How do you get a protein to hold on to a surface that is already comfortable in water? That is the problem posed by our site on a bacterial thiamine-binding protein domain-containing protein. Its helices, loop and strand present glutamates, glutamines and backbone polar groups, with a few valines among them, and a binder has to compensate for the water it displaces.

Here is the target: MANTLLSIQVIPKTPNNEDSIPYVDKAIEVIQQSGVKHQVNPLETTMEGELNELLEVVRQMHEALIASGSPSVISQIKIAHNPTGISMDKLTEKYRP

And here is our starting binder, a nanobody: EVQLVESGGGLVQPGGSLRLSCAASGFFPVILHLSWVRQAPGKGLEWVADIRWSGSTIYYVDSVKGRFTISRDNAKKSLYLQMNSLRAEDTAVYYCARIIYYDGGDTPTLHRGQGTLVTVSS

Modelled complex:
Amino acid sequence: MANTLLSIQVIPKTPNNEDSIPYVDKAIEVIQQSGVKHQVNPLETTMEGELNELLEVVRQMHEALIASGSPSVISQIKIAHNPTGISMDKLTEKYRP
Amino acid sequence: EVQLVESGGGLVQPGGSLRLSCAASGFFPVILHLSWVRQAPGKGLEWVADIRWSGSTIYYVDSVKGRFTISRDNAKKSLYLQMNSLRAEDTAVYYCARIIYYDGGDTPTLHRGQGTLVTVSS
Repeated sequence: MANTLLSIQVIPKTPNNEDSIPYVDKAIEVIQQSGVKHQVNPLETTMEGELNELLEVVRQMHEALIASGSPSVISQIKIAHNPTGISMDKLTEKYRP
Repeated sequence: EVQLVESGGGLVQPGGSLRLSCAASGFFPVILHLSWVRQAPGKGLEWVADIRWSGSTIYYVDSVKGRFTISRDNAKKSLYLQMNSLRAEDTAVYYCARIIYYDGGDTPTLHRGQGTLVTVSS
């Protein structure tokens, strides 16, 4: 069982006032390609895994945004860490059809 | 896009050793789980070993425990399988593999290279 949930909203600045959505999509691709279990929501993406590994994914998301041309990135992050286990599905299943 | 390229296979006698390598290329250096998967002639895929980004070993199939060692070098984007005390039953195509999760999916997608053939024969 995973020990960490990490929610992240990346807020990249864009060159020439470009739309940020394509930049956010590249950051989400880092999450997908890493193989981490996650859910994309309207305001953030929540990842489920091991704390150190999720933090490394976050670091890589910022590197990817800078490499794509973003001059700077602000991120809003929430972390829930429970060494005995935590699950997105168990926390939310009672609200799902 | 990440590409996975395996190397190091060949013909070896029982009791011999081989070291397999896998090079990952592409934009995304963080791959949380890397695996060796093999397919013996006429059989399905078998997970041989899996290693986390942190270097800890998560899984070895029982038939290779004590004989095979998985390792990775994250700076070189490389995965290795040291195979010692090889047996005829280890004959297979060996694939470097990783998983890709898509949004909200229950089942991750397996991504693997083209494979490298290991033949253990007298």

The structures and binding effects we will discuss all come from prediction, not from measurement. Residues are numbered sequentially along each chain, not by an antibody scheme. Each design makes one substitution in the best binder so far, which we will call the parent.

## Design 1: Phe28Thr

In the presence of Phe28Thr, in CDR1, predicted binding to the target appears enhanced. The phenylalanine lies against target Glu29 and Gln33, whereas the threonine finds no lasting partner. Next door, however, binder Phe27 now reaches target Glu29, so perhaps the smaller, neutral residue lets the loop settle more comfortably. This design becomes the parent.

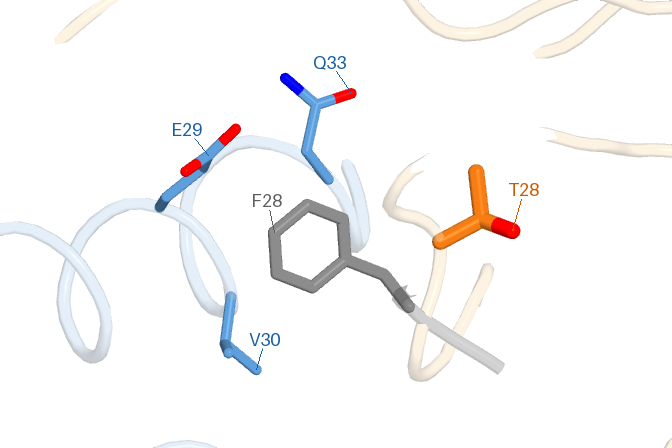
Phe28Thr, with the old side chain in gray, the new one in orange, and target Glu29, Val30 and Gln33 in blue. In every panel, a dashed line is a polar contact in that particular model; the description keeps to bonds found in a majority of the models.

## Design 2: Val30Asp

The computed outcome of Val30Asp, also in CDR1, is a greatly destabilized complex. The binder's valine rests on target Val57 and Gln60. With aspartate we get a backbone hydrogen bond to Gln60, but the whole pose shifts. Despite some new contacts elsewhere, binder Leu32 loses its backbone bond to target Ser34, and binder Phe27 and Pro29 lose packing. The likely trouble is the cost of putting a charge against a nonpolar patch.

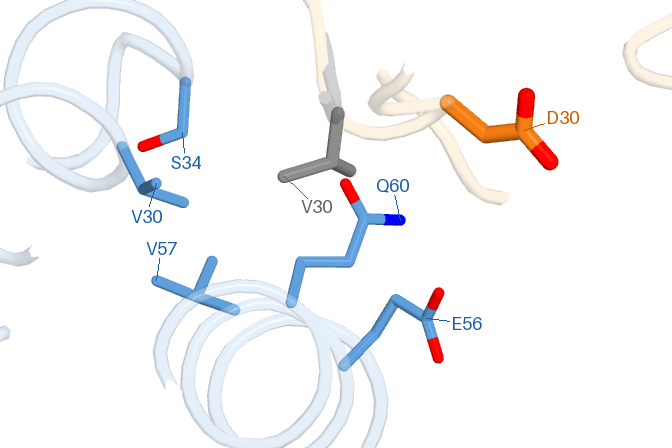
Binder Val30Asp, with target Val30, Ser34, Glu56, Val57 and Gln60.

## Design 3: Gly104Leu

What Gly104Leu does, basically, is reduce predicted binding. This CDR3 glycine hydrogen bonds to target His38, backbone to backbone. Leucine keeps that bond and adds packing against target Lys37 and Gln39, while binder Tyr102 gains a bond to target Gln32. So the contacts don't explain the loss. Possibly the loop needs a conformation that comes more easily to glycine, which we keep.

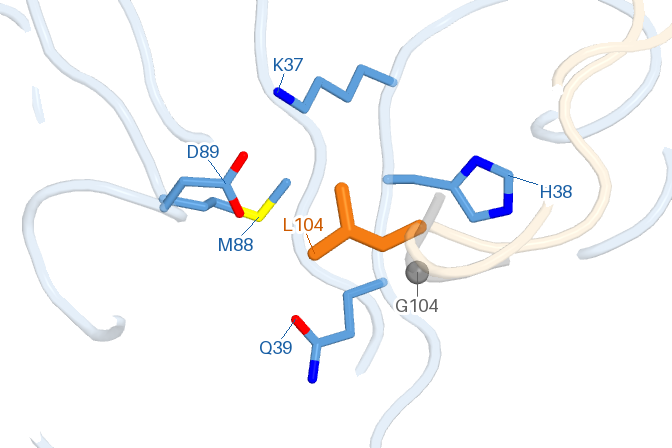
Gly104Leu beside target Lys37, His38 and Gln39.

## Design 4: Tyr101Thr

Next we evaluate Tyr101Thr, in CDR3, which neither helps nor hurts modeled binding. The tyrosine leans on target Val36 and Lys37. Threonine sits against target Gly35 and Val36 instead, and hydrogen bonds to the backbone of target Gln32 and Val36. Elsewhere, binder Ile100 gains packing while Phe27 and Leu32 each lose some. The trade seems roughly even, and the parent keeps its tyrosine.

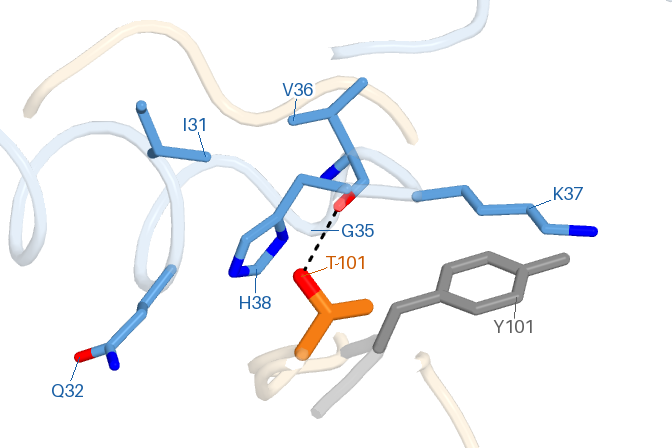
Tyr101Thr, with target Gln32, Gly35, Val36 and Lys37.

## Design 5: Phe27Met

With Phe27Met, back in CDR1, predicted binding worsens. The ring spreads across target Lys26, Glu29 and Val30, whereas methionine only grazes Glu29. Binder Arg98 also loses a hydrogen bond to target Gln33, although binder Tyr101 gains one to target Gly35. Both side chains are hydrophobic, so shape is the plausible difference: a flat ring covers a surface that a flexible chain may slip away from.

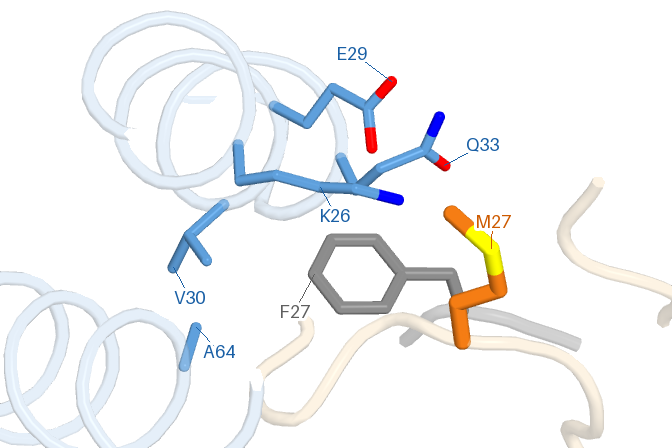
Phe27Met near target Lys26, Glu29, Val30 and Gln33.

## Design 6: Arg52Tyr

What is modeled in this case is Arg52Tyr, in CDR2, and it appears to impair binding. The arginine runs alongside target Glu50 and Glu53, forming a salt bridge with the latter. Tyrosine hardly reaches Glu53, and the backbone bond from binder Leu32 to target Ser34 goes too. A reasonable reading is that this acidic patch prefers a positive neighbor.

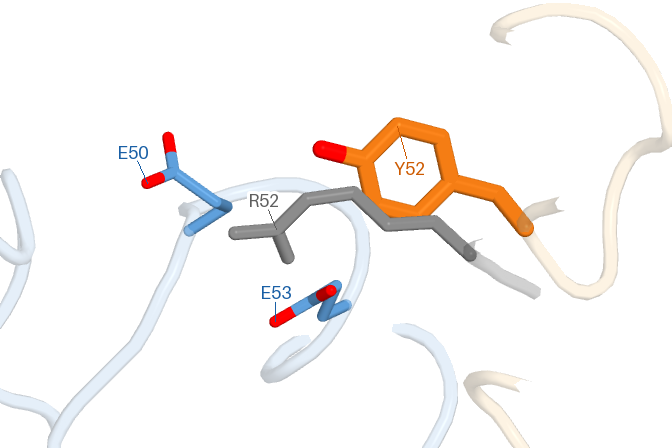
Arg52Tyr, with target Glu50 and Glu53.

## Design 7: Arg52Ser

In the presence of Arg52Ser, computed binding appears sharply diminished. Again the salt bridge is gone, and serine makes only glancing contact with target Glu53. Binder Trp53 and Ser54 now offer that glutamate backbone hydrogen bonds, but CDR1 loses packing on target Glu29 and Val30. Neutral bonds seem a poor replacement for a long, positively charged side chain, so arginine stays.

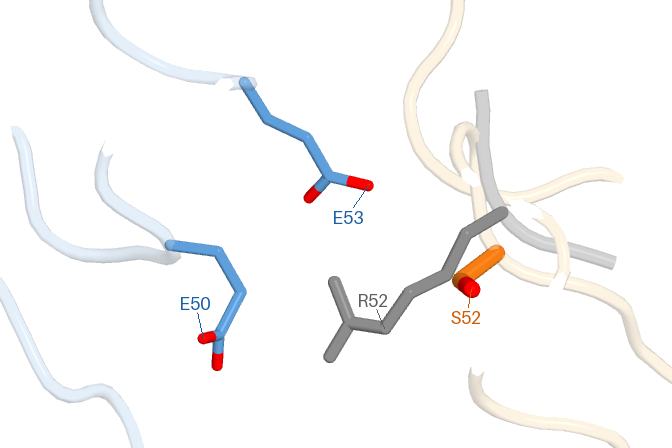
Arg52Ser facing target Glu50 and Glu53.

## Design 8: His33Asn

The predicted outcome of His33Asn is an essentially unchanged complex. This CDR1 histidine just brushes target Glu53, and asparagine has no consistent contact at all. There seems to be little to lose here, and we continue with histidine.

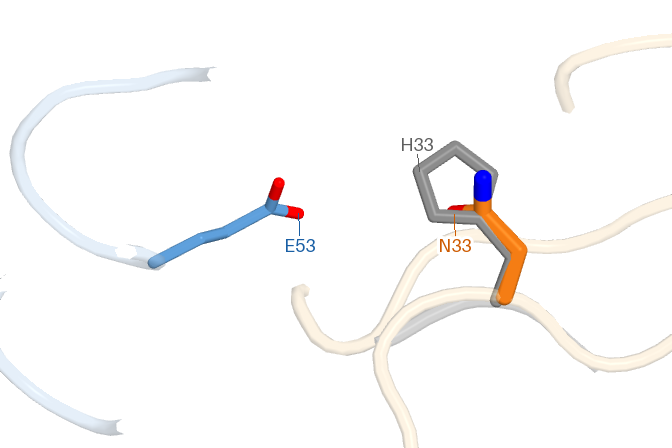
His33Asn, with target Glu53.

## Design 9: Pro29Gly

What Pro29Gly does is boost predicted binding. The proline, in CDR1, presses against target Val30 and Gln60, and glycine scarcely meets either. But look at the neighbors. Binder Thr28 gains a backbone hydrogen bond to target Gln33, and binder Phe27 moves from target Glu29 onto that same glutamine. Farther off, binder Tyr101 gains a backbone bond to target Gly35, while binder Arg98 gives up a bond to Gln33.

Proline restricts a backbone and glycine frees it, so the benefit probably comes from letting the loop rearrange. Our new parent carries both Phe28Thr and Pro29Gly.

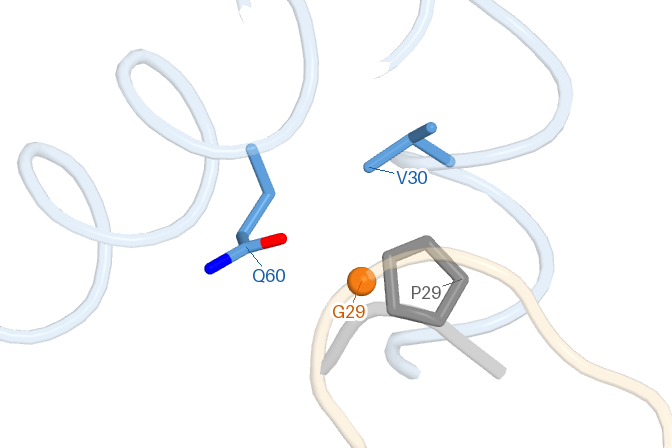
Pro29Gly beside target Val30 and Gln60.

## Design 10: Thr28Glu

Now we evaluate Thr28Glu, which badly hurts predicted binding. In this parent, the CDR1 threonine touches target Val30 as well as bonding through its backbone to target Gln33. With glutamate, the binder cannot be placed reliably, so we have no new contacts to interpret. Repulsion from target Glu29 is one possibility, and the cost of a charge beside the valine is another.

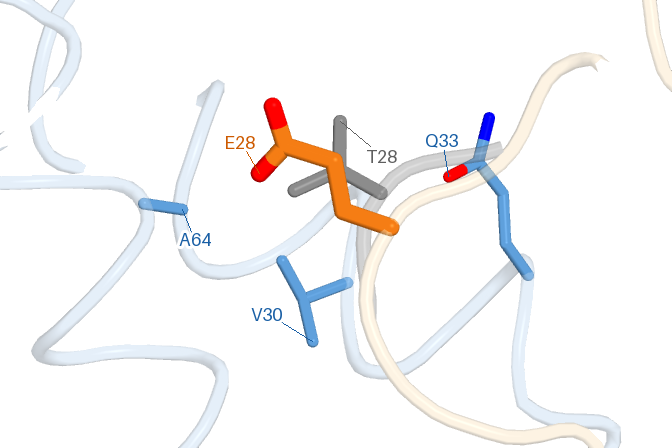
Thr28Glu laid onto the parent's pose, with target Val30, Gln33 and Ala64.

## Design 11: Gly29Arg

With Gly29Arg, expected binding worsens greatly. Glycine only skims target Val30 and Gln60, and the arginine version yields no trustworthy arrangement of the complex. We can only infer that the rearranged CDR1 needs glycine's small size or its backbone freedom.

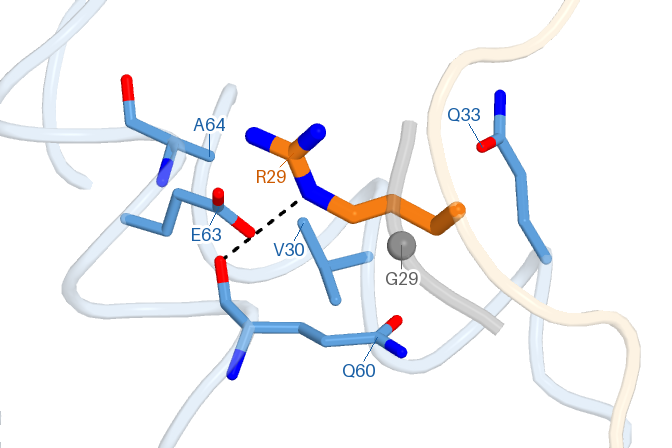
Gly29Arg, with target Val30, Gln33, Gln60, Glu63 and Ala64.

## Design 12: Thr28Asp

Here we model Thr28Asp, and it appears to impair binding severely. Where threonine has its contacts with target Val30 and Gln33, aspartate leaves the binder's position uncertain. Aspartate is shorter than glutamate, yet both fare far worse than the parent, which points to their shared negative charge more than to length.

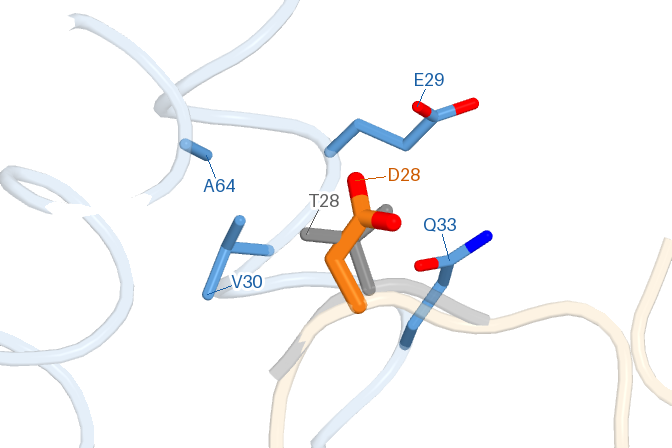
Thr28Asp superimposed on the parent's pose, with target Glu29, Val30, Gln33 and Ala64.

## Design 13: Phe27Tyr

In the presence of Phe27Tyr, predicted binding appears unaffected. Either ring lies against target Gln33, and the added hydroxyl picks up no new contact. Taken with the methionine result, this suggests that the aromatic ring is what counts at this CDR1 position. The parent retains phenylalanine.

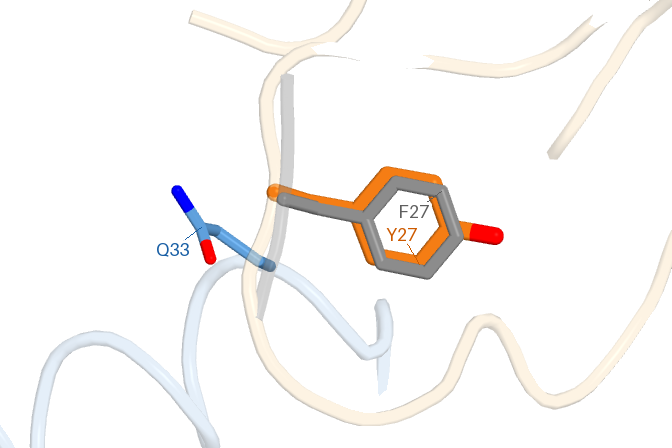
Phe27Tyr beside target Gln33.

## Design 14: Ile31Gln

The modeled outcome of Ile31Gln, in CDR1, is a much less stable complex. The binder's isoleucine has only marginal contact with target Gln33 and Ser34, and glutamine actually adds a hydrogen bond to the Gln33 backbone. Yet binder Phe27 comes off Gln33, and binder Tyr101 loses its bond to target Gly35. The isoleucine may be supporting the loop's shape, a job that a polar replacement could do poorly.

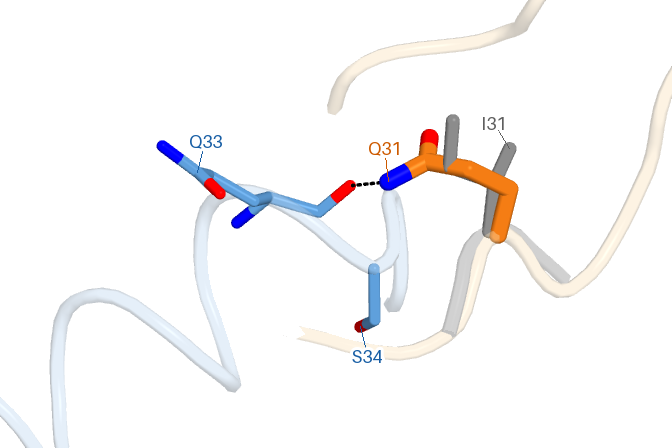
Binder Ile31Gln, with target Gln33 and Ser34.

## Design 15: Asp106Met

What Asp106Met does is reduce predicted binding, and by a lot. This CDR3 aspartate sits close to target Asp89, so you might expect removing its charge to help. Instead, methionine finds no stable contact and the pose shifts. Binder Val2 leaves target Gln33, and binder Tyr101 and Asp103 lose their bonds to the backbone of target Gly35 and Val40, respectively. Perhaps the aspartate organizes CDR3 in a way that outweighs the repulsion.

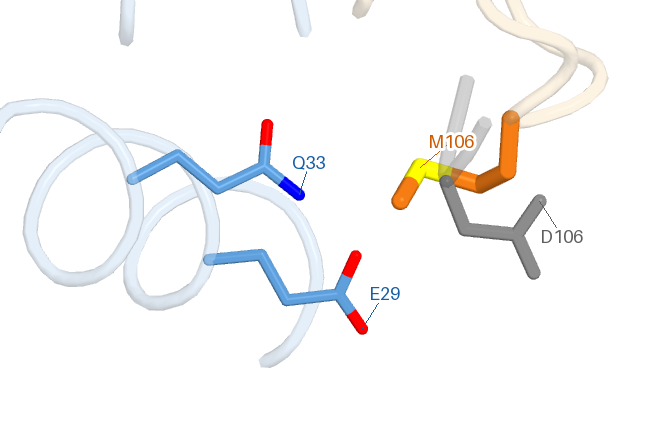
Asp106Met, with the parent laid onto the new pose and target Glu29 and Gln33 drawn.

## Design 16: Gly29Asn

We turn to Gly29Asn, which greatly hurts computed binding. Asparagine settles against target Val30, which glycine hardly touches. But binder Val2 and Phe27 both lose their packing on target Gln33, and the bond from binder Tyr101 to target Gly35 disappears. Proline, arginine and asparagine all trail glycine, suggesting that a side chain here interferes with the fit of the surrounding CDR1 loop.

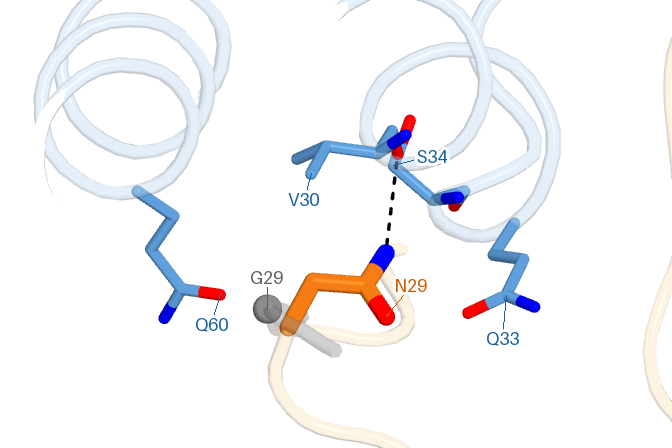
Gly29Asn, with target Val30, Gln33, Ser34 and Gln60.

## Design 17: Arg52Lys

With Arg52Lys, predicted binding holds. Arginine has its salt bridge to target Glu53, while lysine makes no persistent contact. Since neutral tyrosine and serine both lose ground, positive charge near the acidic patch may matter more than one particular bridge. We stay with arginine in CDR2.

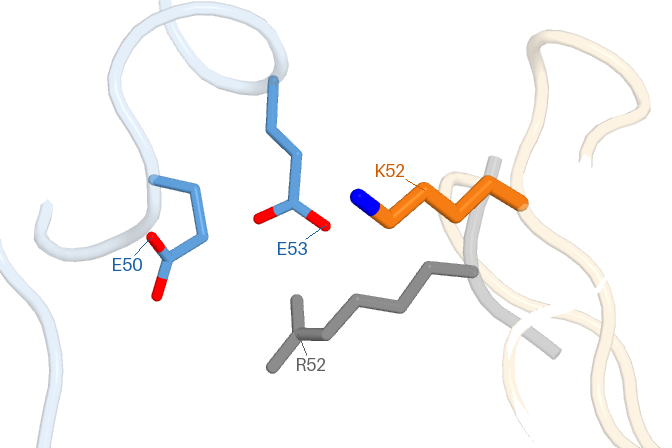
Arg52Lys near target Glu50 and Glu53.

## Design 18: Tyr102Arg

What is modeled here is Tyr102Arg, in CDR3, and it appears to enhance binding. Old and new side chains alike merely graze target His38. Elsewhere, binder His33 gains packing on target Glu53, and binder Tyr101 loses its bond to target Gly35. These contacts offer no clear explanation, though extra positive charge might suit an acidic target. We carry this substitution forward.

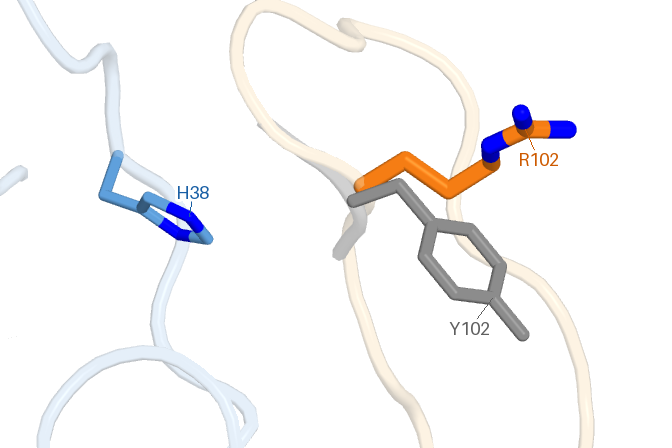
Tyr102Arg, with target His38.

## What this target wants

The best design overall combines Phe28Thr, Pro29Gly and Tyr102Arg. It is predicted to bind far better than the start, and its interface is modeled with confidence.

Here is its sequence: EVQLVESGGGLVQPGGSLRLSCAASGFTGVILHLSWVRQAPGKGLEWVADIRWSGSTIYYVDSVKGRFTISRDNAKKSLYLQMNSLRAEDTAVYYCARIIYRDGGDTPTLHRGQGTLVTVSS

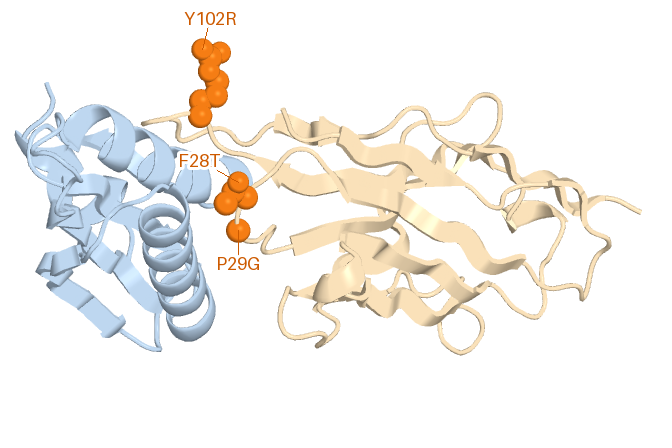
The whole final complex, with the target in pale blue, the binder in pale orange, and Phe28Thr, Pro29Gly and Tyr102Arg as orange spheres.

So what do the predictions favor? First, a binder that surrounds target Gln33, with packing from binder Val2 and Phe27 and hydrogen bonds from binder Gly26, Thr28 and Arg98. That arrangement does best with an aromatic ring at binder position 27, small, neutral threonine at 28, glycine at 29 and hydrophobic isoleucine at 31.

Second, they favor nonpolar packing combined with bonds to the target's backbone. Binder Val30 rests on target Gln60, and binder Leu32 covers target Val36 and Val57 while bonding to Ser34. In CDR3, Tyr101 lies on the target's loop, where threonine serves about equally well, and Asp103 and Gly104 bond to the target's strand at Val40 and His38.

Third, they favor positive charge: arginine or lysine at binder position 52, near target Glu53, where binder His33 and Trp53 also gather, and arginine over tyrosine at 102.

They argue against acidic residues at binder positions 28 and 30, neutral ones at 52, and replacing the glycines at 29 and 104. And they counsel care with binder Ile31 and Asp106, since a residue that looks idle, or even unfavorable, may be keeping its neighbors in place.